An exposed strand edge offers backbone hydrogen bonds, but here it lies among oily side chains and beside a charged helix. How can one binder suit all three? The target is a SecDF P1 head subdomain domain-containing protein from Rhodoplanes, and the binder is an antibody Fv with heavy (HC) and light (LC) chains, each numbered sequentially. All structures and effects on binding are computed, not measured.

Target: MRLVVLLAAGTSAAVAEPIWLEVSQAIYGTDQRSGQAVVNFILTTAGREVFARFTAENVGRRIDIRVDGRTMLRPVVREAVNGGVGQIPVATVDEGRVLARRLGAEGARLEVEAAE

Starting design: VH: QVQLVQSGAEVKKPGSSVKVSCKASGGTLSNFPLSWVRQAPGQGLEWMGWIISVFKMQNYAQKFQGRVIITADESSNTAYMELNSLKSEDTAVYYCAKLRDEFIVTKKPNKNDNSDIWGQGTMVTVSS VL: DIVLTQTPLSLPVSLGDQASISCRSSQSHQDDFIPNLLHWYLQKPGQSPKLLIYKASNRASGVPDRFSGSGSGTDFTLKISRVEAEDLGVYFCSQVSGSLTYTFGAGTKLELK

Structure prediction before any mutation:
């Protein structure tokens, strides 16, 4: 009689919680290399510190970037981001203008979360 | 408040290039559009382009596209304008300036950000 | 690129006169978010230009209330209610396009008769 020990060592999956990033400035434009319409943003000092820690903890992982709860992109973190500068692709320049305006408005939520 | 100080006057021959510097003090130049504007003797103002170095963004007037290169060195807080293939009609005073922009959305705008800031100008003379 | 046409190119005045300077844009491009991106500058002899009016009608900090700007679409006007000696110089309009480029008008020289 053999004992089959199946240790379902349930490692709890890390619970991902969205992290708010406080935006300081935003501008719409076109990425020079691709011609892609984009919004460029820079975080406040507080947002930069939060994002630097978040990206450092998630190097090599896909993250989810949301504005007002809507997913904008799911990039892979290649290295920690310490400068607090980011870019969000948009379909058109006019959509970029609207998004940049929204990011500067009171109550806007720029959030990041580990995806998997 | 940011202050802009430019490099000194230059005399150049046709076909050569010039690189004018613009050093910021009292603040960083990295997060606003830093423009270059020139003025030929007795003439009006010509906007040449801008750089927003934190975003690695440049924009150029169509007239100067392909001849002008605007760069910035954030470590020295200095911007540069290089104009290539000089002609006598490029003789002008070249200004760097923080022009009022209405397109950077700022969540907590500083009251002083409503003012423009101009460098002292750099005379570039192109003669044979 | 936008073309700005200023009239007149030279405006002789006496001190105390009212002065009016026109700027016409080759392009009317307004939207709900960036309306009337037309600005006015004054350049006195030997000086860098200084902002007077932004977004067609707003006075910059420290600009006297004798300066007023108006207009929309393609036609804009700068008025000086009573010209003073310190107002003499060259006036430029400028406009920012939707592609985020700047254009200056050719200038209007305000000078004594």
């Amino acid at each position: 009689m053999r004992l089959v020990v199946l240790l379902a060592a349930g490692t709890s999956a890390a619970v991902a919680e969205p992290i708010w990033l406080e935006v300081s400035q935003a501008i719409y434009g076109t990425d020079q290399r691709s011609g892609q319409a984009v919004v460029n943003f820079i975080l406040t000092t507080a947002g930069r510190e939060v994002f630097a820690r978040f990206t450092a903890e998630n190097v090599g992982r896909r993250i989810d970037i949301r504005v007002d709860g809507r997913t904008m992109l799911r990039p892979v973190v290649r290295e920690a981001v310490n400068g607090g500068v980011g870019q969000i692709p948009v379909a058109t320049v006019d959509e970029g203008r609207v998004l940049a305006r929204r990011l500067g408005a009171e109550g806007a939520r720029l959030e990041v979360e580990a995806a998997e | 408040q940011v202050q802009l100080v430019q490099s000194g006057a230059e005399v150049k021959k046709p076909g050569s290039s010039v690189k004018v510097s613009c050093k910021a003090s009292g603040g960083t130049l990295s997060n606003f559009p830093l423009s270059w504007v020139r003025q030929a003797p007795g003439q009006g103002l010509e906007w040449m382009g801008w750089i927003i170095s934190v975003f690695k963004m440049q924009n150029y007037a169509q007239k100067f596209q392909g001849r002008v290169i605007i760069t910035a060195d954030e470590s020295s807080n200095t911007a540069y304008m290089e104009l290539n293939s000089l002609k006598s009609e490029d003789t002008a005073v070249y200004y760097c300036a923080k022009l009022r922009d209405e397109f950077i959305v700022t969540k907590k705008p500083n009251k002083n950000d409503n003012s423009d800031i101009w460098g002292q100008g750099t005379m570039v003379t192109v003669s044979s | 690129d936008i073309v700005l046409t200023q009239t007149p190119l030279s405006l002789p005045v006496s001190l105390g006169d009212q002065a009016s300077i026109s700027c016409r844009s080759s392009q009317s491009h307004q939207d709900d978010f960036i309306p009337n991106l037309l600005h006015w500058y004054l350049q006195k002899p030997g000086q860098s230009p200084k902002l007077l009016i932004y977004k067609a009608s707003n006075r910059a900090s420290g600009v006297p209330d004798r300066f007023s700007g108006s207009g929309s679409g393609t036609d804009f006007t700068l008025k000086i209610s009573r010209v003073e000696a310190e107002d003499l110089g060259v006036y430029f309009c400028s406009q920012v396009s939707g592609s985020l480029t700047y254009t200056f008008g050719a200038g209007t020289k305000l000078e004594l008769k």

Below, binder residues carry HC or LC, and unprefixed residues are the target's. At the start, CDR-H3 pairs with the strand at Ser24 and Ala26, CDR-H2 covers the patch around Ile42, and CDR-L1 meets the helix at Arg97.

Problem: What does a trial of HC F55L in CDR-H2 with HC T106R in CDR-H3 do?

Solution: The result is a better predicted binder and becomes the working design. HC Leu55 keeps Asn40, Ile42 and Val85 but releases Ile27 and Phe41, while HC Arg106 rests against Gln25 without threonine's hydrogen bond. The pose shifts, bringing HC Val54 onto Ile42, so a better overall fit may be responsible.

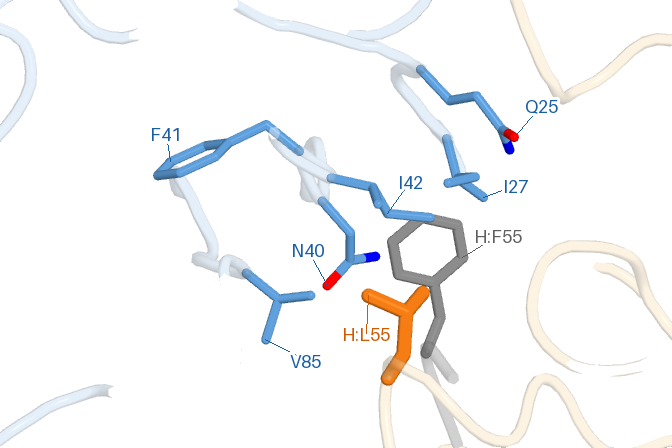
HC F55L near Asn40, Ile42 and Val85, with the old side chain gray, the new one orange and target residues blue. These views use one predicted model apiece and draw its polar contacts as dashes; the description keeps to bonds found in a majority of the models.

Problem: How does HC F103E in CDR-H3 fare with LC G98S in CDR-L3?

Solution: This pair makes a poorer predicted binder. HC Glu103 still touches Ile27 and Tyr28 but loses phenylalanine's backbone bond to Tyr28, and LC Ser98 trades backbone pairing with Thr30 for a bond to Tyr28. Either loss could matter.

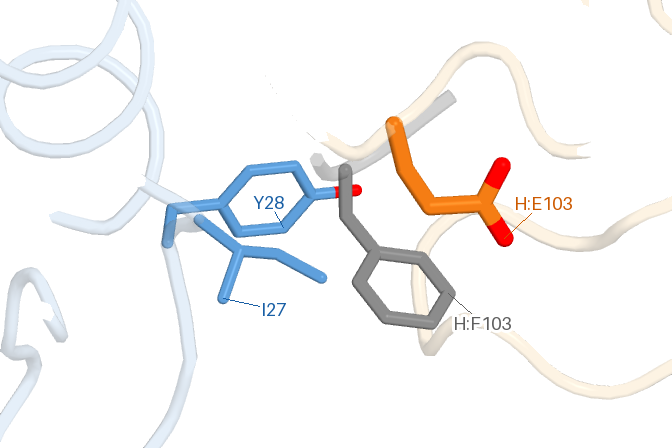
HC F103E beside Ile27 and Tyr28.

Problem: What about two aspartates, LC P35D in CDR-L1 and LC G98D?

Solution: They give a better predicted binder, and both stay. LC Asp35 forms a salt bridge with Arg101 where proline had no steady contact. LC Asp98 keeps the Thr30 pairing and adds Val93. Acids plausibly suit the helix's arginines, though neither swap is tested alone.

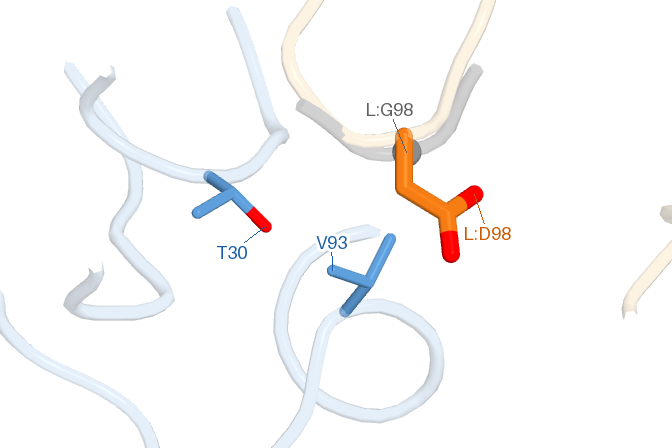
LC G98D beside Thr30 and Val93.

Problem: What follows from HC R106Q and HC K107T in CDR-H3?

Solution: A far poorer predicted binder follows. The contacts do not explain it: HC Gln106 still meets Gln25, and HC Thr107 keeps Ser24 and Gly104 while adding Val23. Removing two positive charges might contribute.

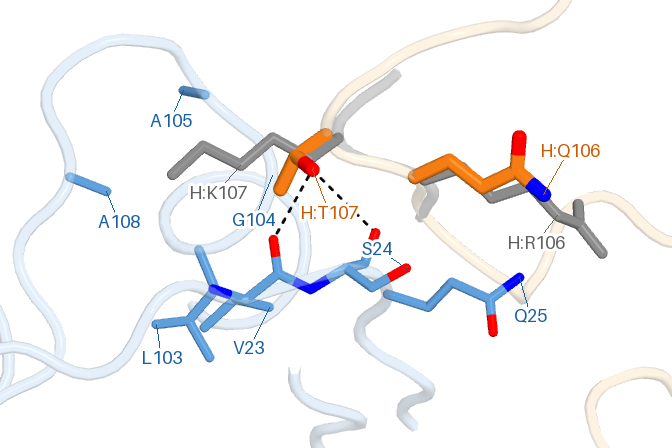
HC K107T and HC R106Q near Val23, Ser24, Gln25 and Gly104.

Problem: How does HC M57K in CDR-H2 compare?

Solution: This single swap yields a better predicted binder and joins the working design. Methionine only grazed Asn40, whereas lysine forms a salt bridge with the target's Asp31. That charge pairing is the likely source of the gain.

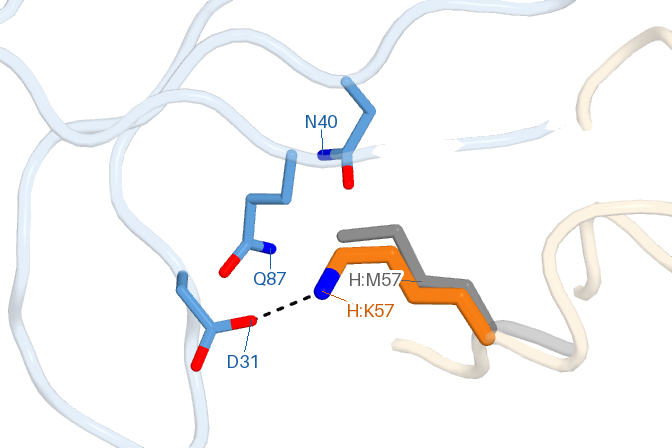
HC M57K near the target's Asp31, Asn40 and Gln87.

Problem: And a lysine in CDR-H3, HC I104K?

Solution: The design is a much poorer predicted binder. Lysine keeps isoleucine's contacts with Gln25 and Ile27 and hydrogen-bonds to Gln25, but HC Asn31 loses its own bond there. A flexible, charged chain probably covers oily Ile27 less well.

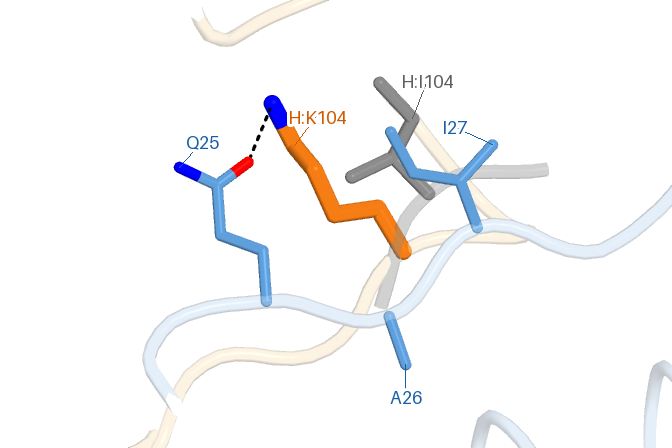
HC I104K beside Gln25, Ala26 and Ile27.

Problem: What happens with HC L55E plus LC L100F in CDR-L3?

Solution: Together they make a far poorer predicted binder. HC Glu55 loses Asn40 and sets a charge against Ile42 and Val85. LC Phe100 extends leucine's Gly29 contact to Ile27 and Tyr28. Stripping water from the acid seems costly, but the ring may share the blame.

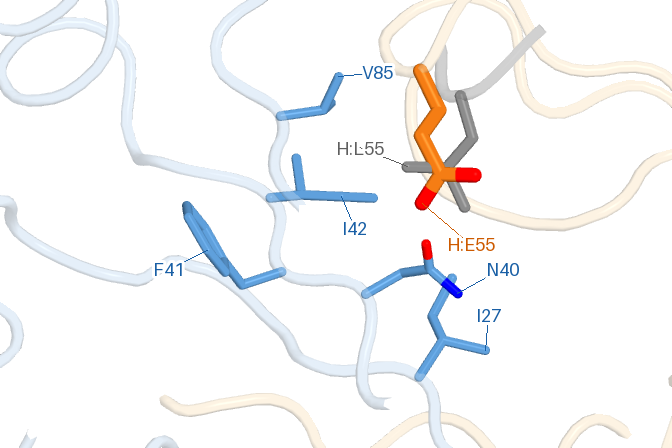
HC L55E among Asn40, Ile42 and Val85.

Problem: What does HC K107V do by itself?

Solution: It is about as good a predicted binder, and is not kept. Valine preserves the Ser24 backbone bond and Gly104 contact and adds Val23. This position's charge looks dispensable, so the earlier double swap may have suffered from losing HC Arg106, or from threonine specifically.

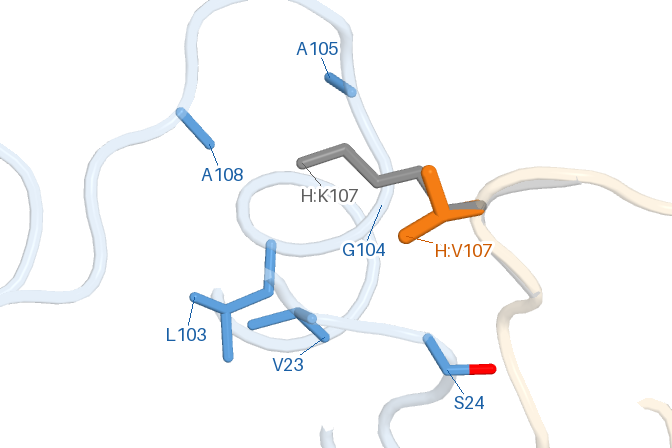
HC K107V near Val23, Ser24 and Gly104.

Problem: How do HC N31T in CDR-H1 and LC D32V in CDR-L1 fare?

Solution: Predicted binding is essentially unchanged, and the working design stands. HC Thr31 retains only the backbone bond among asparagine's contacts with Gln25, and LC Val32 gives up a salt bridge to Arg97. LC Asp31 also pairs with that arginine, perhaps cushioning the loss.

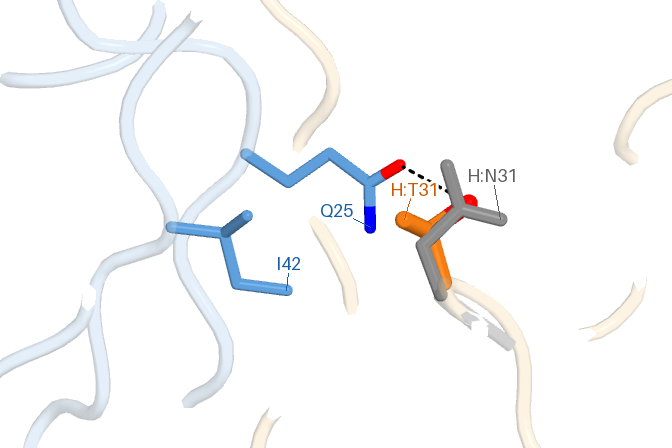
HC N31T near Gln25 and Ile42.

Problem: What comes of HC E102L in CDR-H3?

Solution: Out comes a far poorer predicted binder. Glutamate hardly touched Tyr28, and leucine gains a backbone bond to it. Yet HC Phe103 loses Ile27 and LC Leu100 loses Gly29, suggesting that the glutamate helps position the loops.

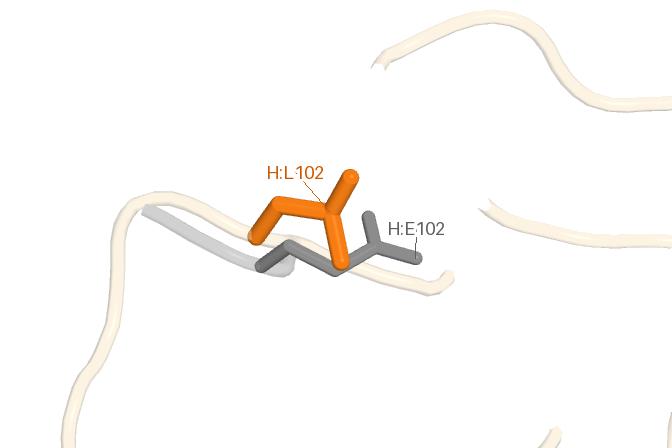
HC E102L, with no target residue close enough to draw.

Problem: What if HC F103E comes with HC V105M?

Solution: The combination is a much poorer predicted binder. HC Glu103 nearly leaves the target. HC Met105 abandons valine's backbone bond to Ala26 and its seat on Ala100 and Arg101 for Gln25 and Ile27. The pose shifts and the HC Lys57 salt bridge breaks, consistent with lost strand anchoring.

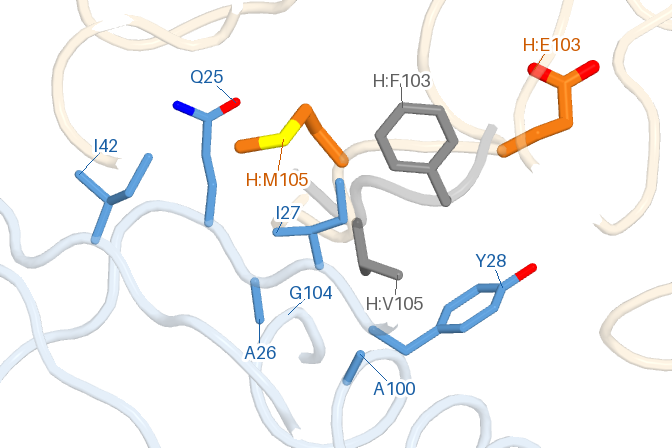
HC V105M and HC F103E near Gln25, Ala26, Ile27 and Tyr28.

Problem: How does HC V105I do with LC D32F?

Solution: Neither a better nor a poorer predicted binder results, so neither swap stays. HC Ile105, branched like valine, keeps Ala26, Ala100 and Arg101 and adds Tyr28. LC Phe32 exchanges the Arg97 salt bridge for contact with Val93. Gains and losses may cancel.

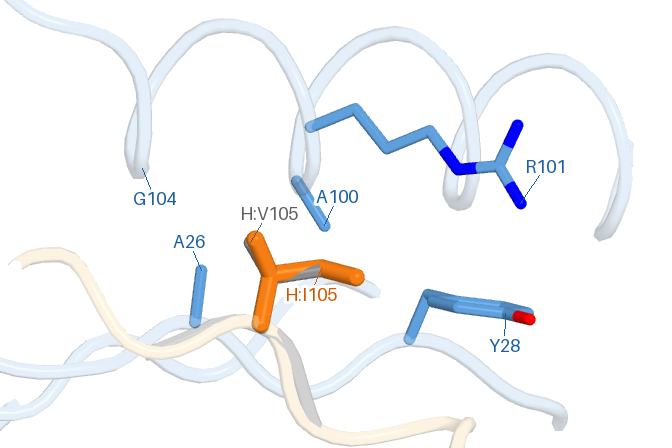
HC V105I near Ala26, Tyr28, Ala100 and Arg101.

Problem: What is the effect of HC E102I with HC F103D?

Solution: The trial produces a far poorer predicted binder. Neither new residue holds a steady contact, so phenylalanine's grip on Ile27 and Tyr28 is gone. A short acid seems ill suited to replace the ring, and losing HC Glu102 may compound this.

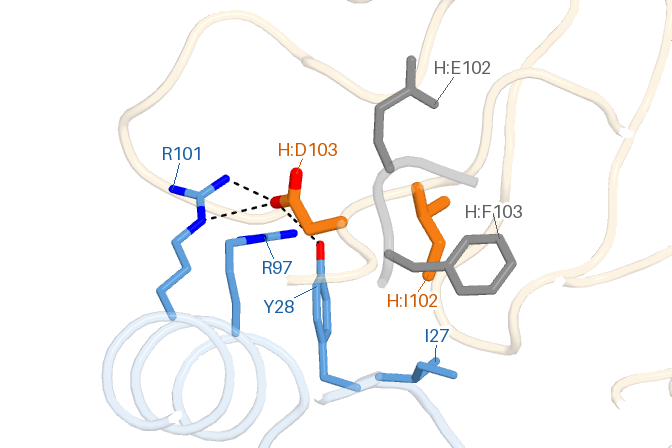
HC F103D and HC E102I, with Ile27, Tyr28, Arg97 and Arg101.

Problem: Where do HC L55I and LC D31F in CDR-L1 lead?

Solution: They lead to a comparable predicted binder and are not adopted. HC Ile55 covers Asn40, Ile42 and Val85 as leucine did. LC Phe31 loses the Arg97 salt bridge and only brushes Asp94, but LC Asp32 may suffice for that arginine.

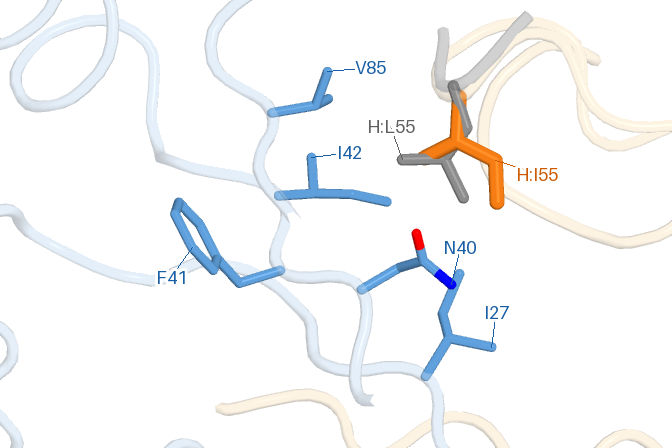
HC L55I among Asn40, Ile42 and Val85.

The best design carries HC F55L, M57K and T106R with LC P35D and G98D. It is a far better predicted binder than the start, with a confidently modelled interface, although the LC Asp35 salt bridge is not among its final contacts.

Final design: VH: QVQLVQSGAEVKKPGSSVKVSCKASGGTLSNFPLSWVRQAPGQGLEWMGWIISVLKKQNYAQKFQGRVIITADESSNTAYMELNSLKSEDTAVYYCAKLRDEFIVRKKPNKNDNSDIWGQGTMVTVSS VL: DIVLTQTPLSLPVSLGDQASISCRSSQSHQDDFIDNLLHWYLQKPGQSPKLLIYKASNRASGVPDRFSGSGSGTDFTLKISRVEAEDLGVYFCSQVSDSLTYTFGAGTKLELK

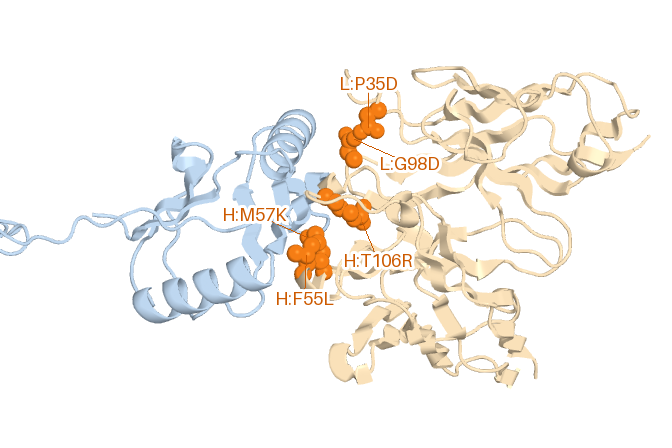
The final complex, target pale blue and binder pale orange, with side chains that differ from the start as orange spheres.

What does this target want? The predictions favor a CDR-H3 paired with the backbone at Ser24, Ala26 and Tyr28, with HC Phe103 and Ile104 covering Ile27, and valine or isoleucine at HC 105 against the helix. They favor leucine or isoleucine at HC 55 over Ile42 and Val85, lysine at HC 57 facing the target's Asp31, and light-chain acids toward the helix, although either acid at Arg97 appears expendable while the other remains. HC 107 accepts lysine or valine. Keep HC Glu102 and, less certainly, HC Arg106. Avoid charge at HC 104 and, judging from paired swaps, acids at HC 55 or 103 and methionine at HC 105.